User: The target is a bacterial bleomycin resistance protein, and the site spans several strands, their neighbouring loops and part of a helix.

Target sequence: MLGAINHIAICVANLKKSDEFWKPLMDFLGYERTLNSEAISVWESKSTGSATNFWQAKEDHEYKYYAPGLHHIAFNAEQKSEVDDFFNLLQKVGAQVLDTPAKYDHYEPDYYAVYFKDINGFKIELAYTPSAVVNGPKK

Starting antibody Fv: VH: QVQLQESGPGLVKPSQTLSLTCTVSGYSISGGYYWNWIRQHPGKGLEWIGYIDDDDDTNYNPSLKSRVTISRDTSKNQFSLKLSSVTAADTAVYYCARLFDDLAYWGQGTLVTVSS VL: DVVMTQSPLSLPVTLGQPASISCRSSQSSKGPYGSWGIEWFQQRPGQSPRLLIYGASNRASGVPDRFSGSGSGTDFTLKISRVEAEDVGVYYCYQDLNGLKTFGQGTKLEIK

Co-folded model of the target and the binder:
Amino acid sequence: MLGAINHIAICVANLKKSDEFWKPLMDFLGYERTLNSEAISVWESKSTGSATNFWQAKEDHEYKYYAPGLHHIAFNAEQKSEVDDFFNLLQKVGAQVLDTPAKYDHYEPDYYAVYFKDINGFKIELAYTPSAVVNGPKK
Amino acid sequence: QVQLQESGPGLVKPSQTLSLTCTVSGYSISGGYYWNWIRQHPGKGLEWIGYIDDDDDTNYNPSLKSRVTISRDTSKNQFSLKLSSVTAADTAVYYCARLFDDLAYWGQGTLVTVSS
Amino acid sequence: DVVMTQSPLSLPVTLGQPASISCRSSQSSKGPYGSWGIEWFQQRPGQSPRLLIYGASNRASGVPDRFSGSGSGTDFTLKISRVEAEDVGVYYCYQDLNGLKTFGQGTKLEIK
């Protein structure tokens, strides 16, 4: 699909610890780690073929929310129950939940999402969006 | 700049434990990266022995794993190699190194001879 | 086990002529991402190795621009566009893949 996100590459503070944190979450989201080295880990979606790459940071700078850079990443859910199941997984693994599953009708009627913070401080969302915003142009 | 320097005995008797220390300057070994030992047999190529990372996790070359221990002393900014039950086949130049991308640096190497 | 196979193992070259060293990995990752664990080191006579290339194609600081790296998948190449006397030594490819760090056998470059 022309214009689809082929991959996202994110610098992380500690690659090994980020992989350990993300593994159960990536398994749930249908991702598989296809490469691991000291410099990079590549997680590939089994359903779309897109990838999330974690890169080992070379500098010891703190990520700052609302500074120029990443605001958040949203993963797609096909049903609301997947958002609820993911929330249960976040609690099981002790992740920092920012907002528990809720509707966000002011974004879109029946928009349903959960938000959490990863170990790097990145804001992450799993969203059910009835309009399929993640796949917008290919409708 | 980051520098690595090997130290330890140059002669070790068979069946004993080879013990080397790498002193790191210009970067704290608890601050990141993997800290490696590599050896080079006379007239031969490079062989990776193993590493210790900034969180005390280790990984070793499977062919040597049963005899290798890598440890660190963060108060001295040092990491160390112990290779047990040595034979003449362990005679080599031993290097410590960081191998991460453009931040790769090697020590000068130290010859260890295993001889009775 | 990951095996890195270099070719040739001995490379006599006339001063000023180009040189090329190949390296093949027994394991690969999909696409270009595997190249990020690929490095090339130079070991001059009597010296420790030094970094030439990282990420398969990125020249390390202070390395002359006559050195270049390329490749993806399982096949990687180091090129010297014009060999100089100071280039004598042994060249090693290296791969960091899935917890294993592996060197090739080395290629001895000599001036003939």

What holds them together?

Reply: Every structure and binding outcome here is a prediction from a modelled interface, not a measurement. Binder residues carry HC or LC for heavy or light chain, numbered sequentially along each; unprefixed residues are the target's.

Aspartates in CDR-H2 and CDR-H3 pair with Lys16 and Lys58, respectively. Both chains grip the loop around Glu38, while CDR-L1 aromatics cover Ile40, Val42 and Trp55.

User: HC Tyr34 lies against Glu38 with a backbone hydrogen bond, and HC Asp54 grazes Asn14. After HC Tyr34His and HC Asp54Tyr, how well does this binder bind?

Reply: Probably better than before, so both mutations carry forward. HC His34 keeps the same contacts, while HC Tyr54 rests on Asn14 and hydrogen-bonds to it. That added contact may explain the gain, but neither mutation is tested alone.

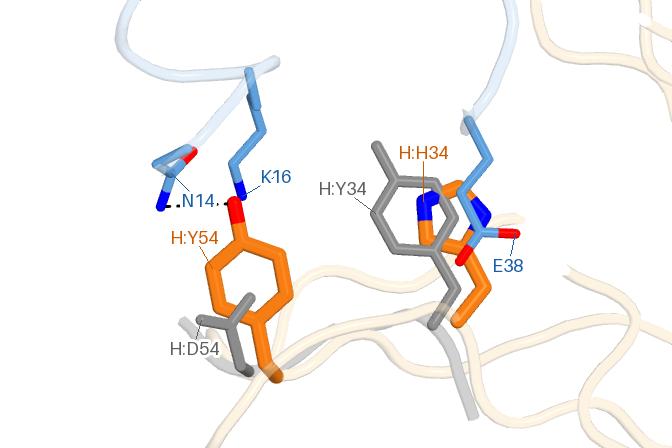
HC Tyr34His and HC Asp54Tyr near Asn14, Lys16 and Glu38, with old side chains gray, new ones orange and target residues blue. Only one of the repeated predictions is pictured each time, with dashes for its possible hydrogen bonds; the discussion ignores those that don't recur across predictions.

User: HC Gly32 makes no lasting contact. Suppose HC Gly32Gln were present. Would this become a poorer binder?

Reply: No, it is predicted to be a better one, and becomes the best design so far. Glutamine hydrogen-bonds to Asn14 and leans on Gln56, probably helping by reaching surface that glycine cannot.

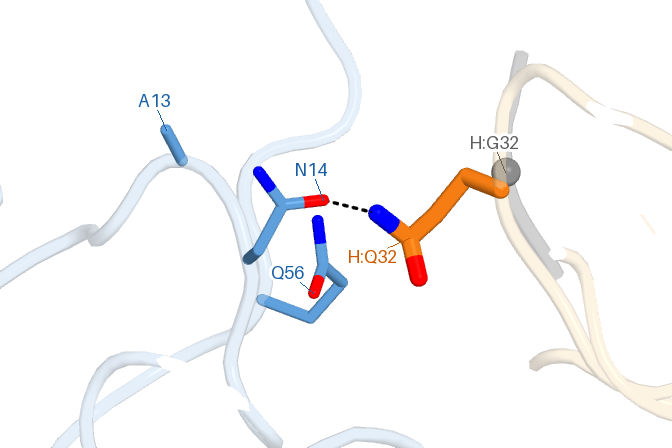
HC Gly32Gln with target Ala13, Asn14 and Gln56.

User: HC Tyr33 brushes Glu38, Ala57 and Lys58, while HC Asp53 and HC Asp57 form salt bridges with Lys16. Explain what HC Tyr33Gly, HC Asp53Asn and HC Asp57His do to binding.

Reply: They greatly impair predicted binding and are dropped. No reliable bound structure emerges. Removing negative charge beside Lys16 is a plausible cause, though glycine could also loosen CDR-H1.

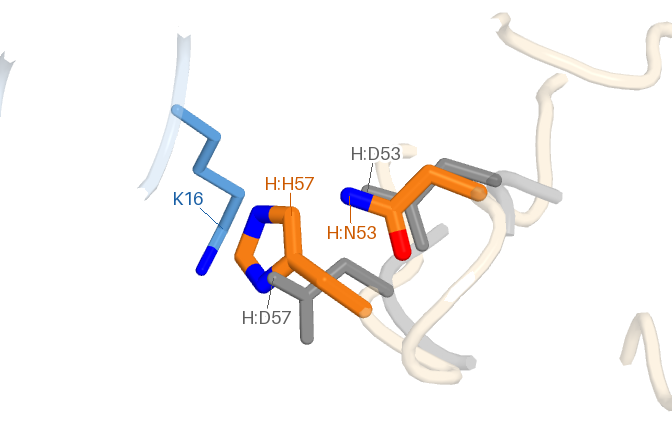
HC Asp57His and HC Asp53Asn beside target Lys16.

User: HC Phe100 contacts Glu38, Ala39, Gln56 and Lys58. LC Tyr33 hydrogen-bonds to His7 and touches Val42, Ala51 and Asn53; LC Gly34 skims Leu35. What do HC Phe100Leu, LC Tyr33Phe and LC Gly34Ser do to binding?

Reply: Nothing notable; predicted binding holds steady, so they are not adopted. HC Leu100 reaches only Glu38 and Ala39, LC Phe33 meets His7, Val42 and Ala51 without the hydrogen bond, and LC Ser34 makes no consistent contact. New HC contacts with Lys58 may offset CDR-L3 losses at Leu35 and Asn36.

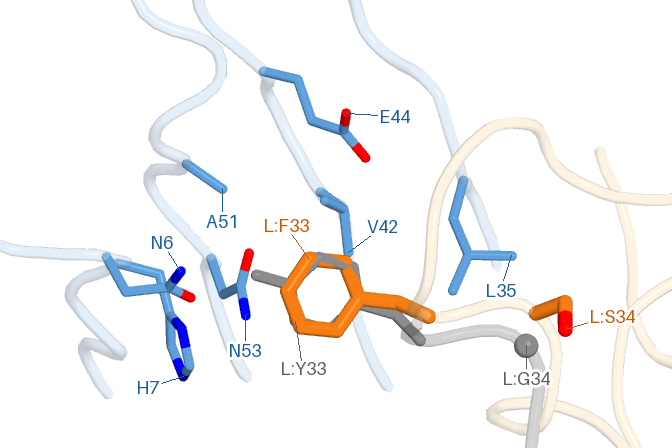
LC Tyr33Phe and LC Gly34Ser with target residues including His7, Leu35 and Val42.

User: After HC Phe100Leu alone, replacing the ring that spans Glu38, Ala39, Gln56 and Lys58, how well does the antibody bind?

Reply: Probably about as well as before, leaving the best design so far unchanged. Leucine still covers Glu38 and Ala39, suggesting that the ring's reach to Gln56 and Lys58 is dispensable.

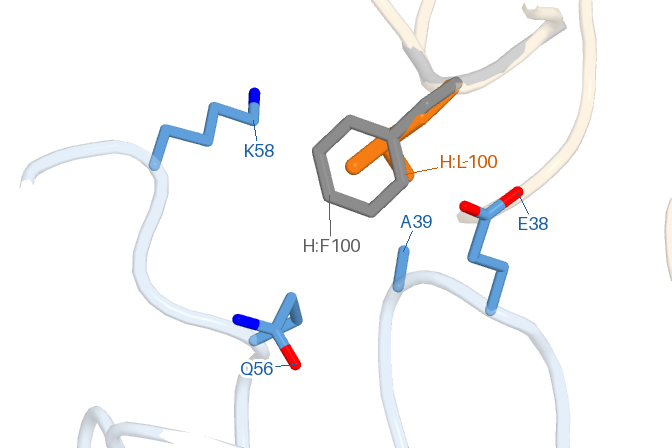
HC Phe100Leu with target Glu38, Ala39, Gln56 and Lys58.

User: Suppose HC Phe100Leu came with just LC Tyr33Phe, which removes the hydroxyl from the residue bonding to His7. Would this be a poorer binder?

Reply: No, it is expected to be about as good, and is set aside. HC Leu100 again covers Glu38 and Ala39. LC Phe33 settles among Asn6, His7, Glu44, Gly49, Ser50 and Ala51, with a backbone hydrogen bond to Asn53. The ring seems to suffice without its hydroxyl.

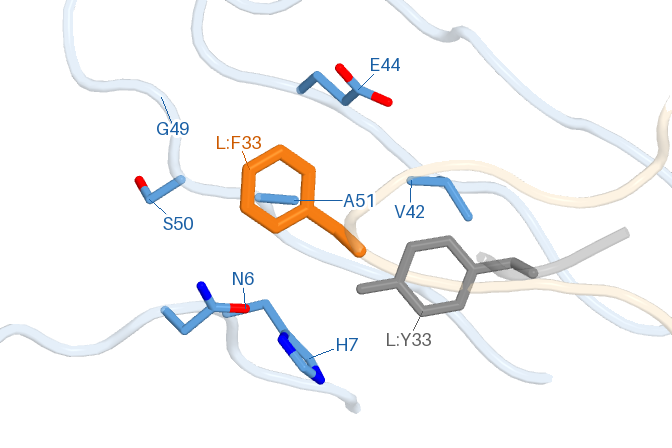
LC Tyr33Phe near target His7, Glu44 and Ala51, with the old binder overlaid on the new pose.

User: LC Tyr33 still bonds to His7, and LC Leu97 rests against Leu35. Explain what LC Tyr33His and LC Leu97Lys do to binding.

Reply: They leave predicted binding essentially unchanged and are not kept. LC His33 touches His7 and Val42, so a smaller ring apparently serves. LC Lys97 maintains contact with Leu35, perhaps through its hydrocarbon stem.

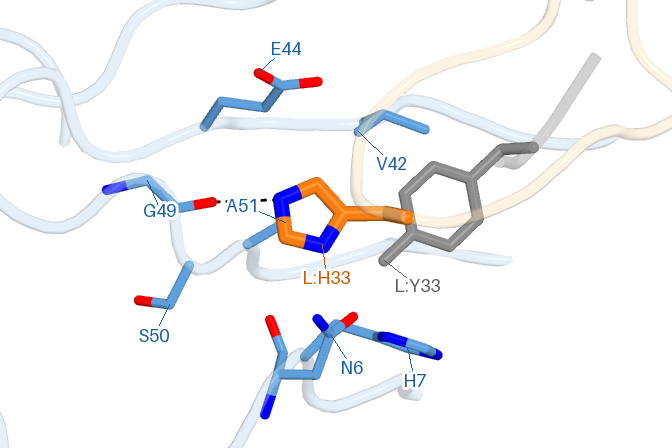
LC Tyr33His near target His7, Val42 and Ala51, with the old binder overlaid on the new pose.

User: HC Tyr54 now only grazes Asn14, Lys16 and Lys17. HC Phe100 touches Lys58, which also forms a salt bridge with HC Asp101. What do HC Tyr54Ser, HC Phe100Lys and HC Asp101Tyr do to binding?

Reply: They sharply weaken predicted binding and are discarded. With no dependable pose, the cause is uncertain, but removing an acid and adding a positive charge beside Lys58 could turn attraction into repulsion.

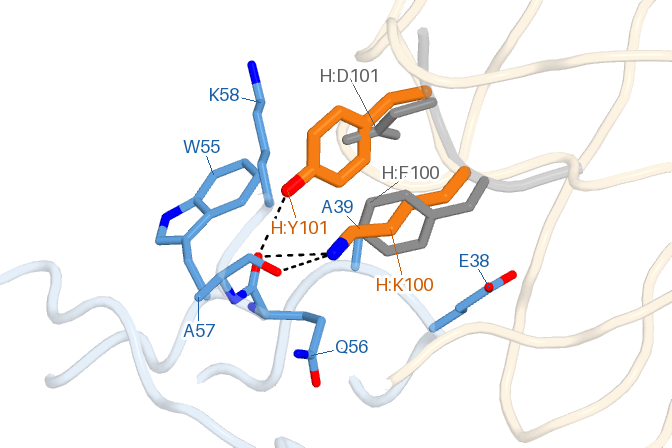
HC Phe100Lys and HC Asp101Tyr with target residues including Glu38, Gln56 and Lys58.

User: HC Gln32 engages Asn14 and Gln56, and LC Lys30 lies on Thr34. After HC Gln32Leu and LC Lys30Leu, how well does it bind?

Reply: Probably about as well as before, so neither carries forward. HC Leu32 keeps the Gln56 contact but loses the Asn14 hydrogen bond. LC Leu30 merely brushes Leu35, and LC Tyr33 loses its bond to His7. Covering Gln56 may therefore matter more than bonding to Asn14.

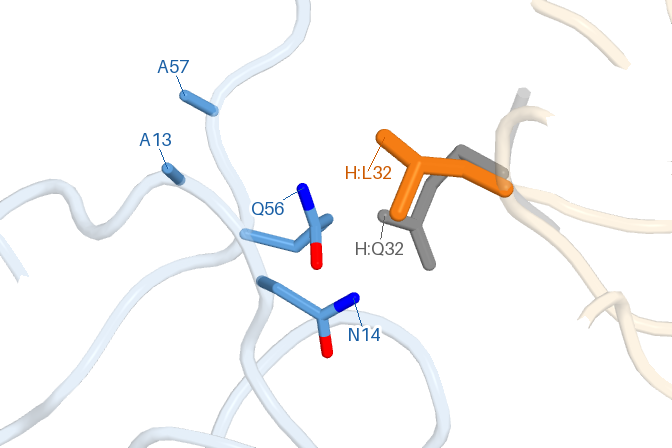
HC Gln32Leu with target Ala13, Asn14, Gln56 and Ala57.

User: LC Asp96 touches Ser37 and hydrogen-bonds to the Glu38 backbone, despite their like charges. Suppose LC Asp96Val were present, with HC Tyr54Glu at the edge of Asn14, Lys16 and Lys17. Would this be a poorer binder?

Reply: Yes, a far poorer one in the prediction, and it is dropped. No trustworthy pose is available. Valine's side chain cannot supply that hydrogen bond, which may outweigh any relief from repulsion, but losing the HC tyrosine could also contribute.

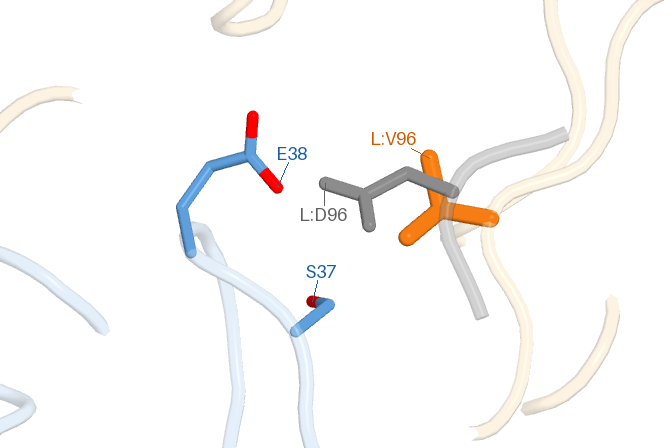
LC Asp96Val beside target Ser37 and Glu38.

User: This round replaces the ring skimming Asn14 and the ring between Glu38 and Lys58. Explain what HC Tyr54Asp and HC Phe100Val do to binding.

Reply: They severely impair modelled binding and are not retained. HC Asp54 hydrogen-bonds to Asn14, HC Val100 contacts Glu38 and Ala39, and LC Leu97 leaves Leu35. Valine touches the same residues as the tolerated leucine, so contacts hardly explain so large a drop. Its shorter, branched shape or the missing tyrosine could be responsible.

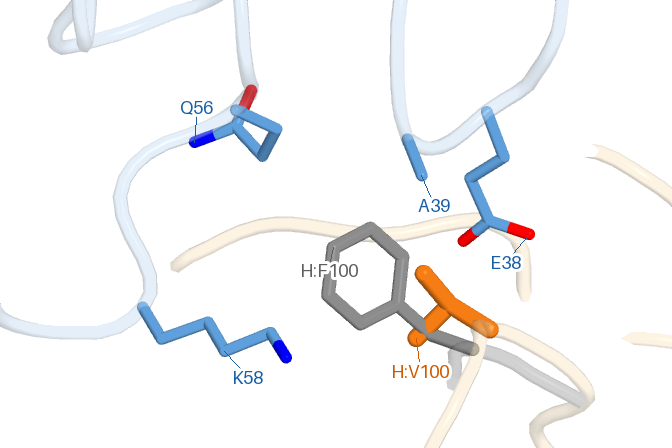
HC Phe100Val with target Glu38, Ala39, Gln56 and Lys58.

User: LC Asn98 hydrogen-bonds to the Asn36 backbone through both backbone and side chain. What does LC Asn98Thr do to binding, together with HC Phe100Arg at the position between Glu38 and Lys58?

Reply: The pair greatly weakens predicted binding, so the best design so far stands. LC Thr98 scarcely reaches Asn36. HC Arg100 contacts Glu38, Ala39 and Gln56, bonding to the Gln56 backbone, while HC Asp55 switches from Lys16 to Lys17. The lost Asn36 bonds or positive charge near Lys58 may be to blame.

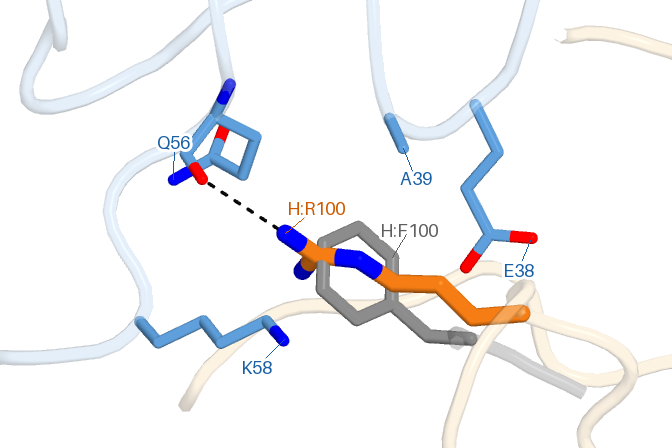
HC Phe100Arg with target Glu38, Ala39, Gln56 and Lys58.

User: LC Gly37 has no stable contact. After LC Gly37Ile, plus HC Phe100Leu by Glu38 and LC Tyr33Phe by His7, how well does it bind?

Reply: Probably better than before, and all three carry forward. LC Ile37 nestles against Leu35 and Ser37, HC Leu100 covers Glu38 and Ala39, and LC Phe33 meets His7, Val42 and Ala51. LC Leu97 eases off Leu35, and LC Asn98 loses its side-chain bond. Since the other two mutations were neutral together, isoleucine likely supplies the gain through hydrophobic contact with Leu35.

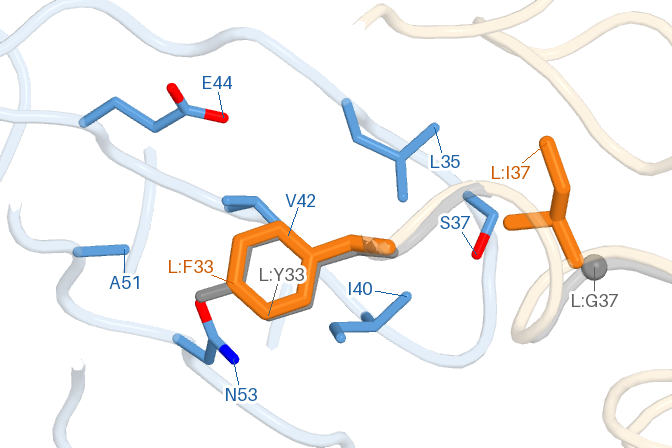
LC Tyr33Phe and LC Gly37Ile with target residues including Leu35, Ser37 and Val42.

User: HC Leu100 sits on Glu38 and Ala39, LC Ser29 touches Leu35, and LC Leu97 grazes Leu35 and Asn36. Suppose HC Leu100Asn, LC Ser29Lys and LC Leu97Tyr were present. Would this be a poorer binder?

Reply: Yes, it is predicted to be much poorer, and is discarded. LC Lys29 trades Leu35 for a salt bridge with Glu44, LC Tyr97 lies on Leu35, and HC Asn100 retains only Glu38. Losing nonpolar contact with Ala39 may hurt, though the three effects cannot be separated.

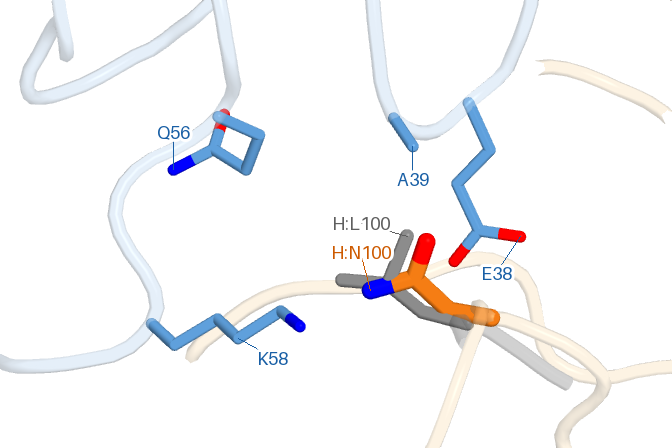
HC Leu100Asn with target Glu38, Ala39, Gln56 and Lys58.

User: Which design is best overall?

Reply: The one combining HC Gly32Gln, HC Tyr34His, HC Asp54Tyr, HC Phe100Leu, LC Tyr33Phe and LC Gly37Ile. It is predicted to bind far better than the start, with a confidently modelled interface.

Its sequence: VH: QVQLQESGPGLVKPSQTLSLTCTVSGYSISGQYHWNWIRQHPGKGLEWIGYIDYDDDTNYNPSLKSRVTISRDTSKNQFSLKLSSVTAADTAVYYCARLLDDLAYWGQGTLVTVSS VL: DVVMTQSPLSLPVTLGQPASISCRSSQSSKGPFGSWIIEWFQQRPGQSPRLLIYGASNRASGVPDRFSGSGSGTDFTLKISRVEAEDVGVYYCYQDLNGLKTFGQGTKLEIK

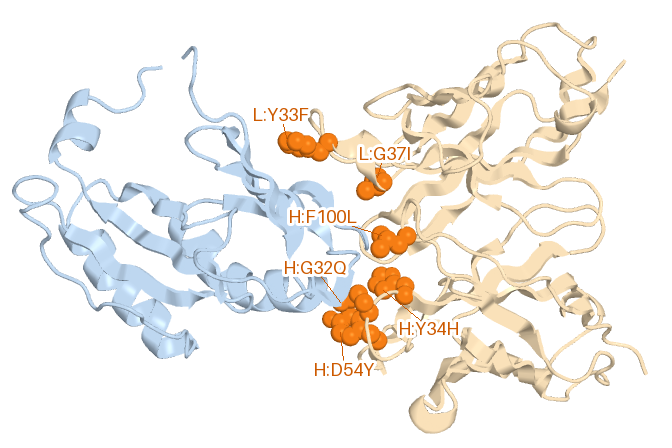
The final complex, with the target pale blue, the binder pale orange and changed side chains as orange spheres.

User: What does this target want from a binder?

Reply: The predictions favor acids facing its lysines: HC Asp53, HC Asp55 and HC Asp57 at Lys16, and HC Asp101 and HC Asp102 at Lys58. They also favor keeping LC Asp96 and LC Asn98 bonded to the target backbone, LC Lys101 paired with Glu38, and LC Trp36 over Ile40 and Trp55, though those last two binder residues are never varied.

The clearest predicted gains replace glycines with side chains that reach the target: glutamine or leucine at HC 32, and isoleucine at LC 37. HC His34 and HC Tyr54 help as a pair. HC 100 suits phenylalanine or leucine, while LC 33 accepts tyrosine, phenylalanine or histidine.

The predictions disfavor stripping those acids or backbone bonds, replacing HC Tyr54, or putting a short, polar or positive side chain at HC 100, although each warning rests on mutations made in combination.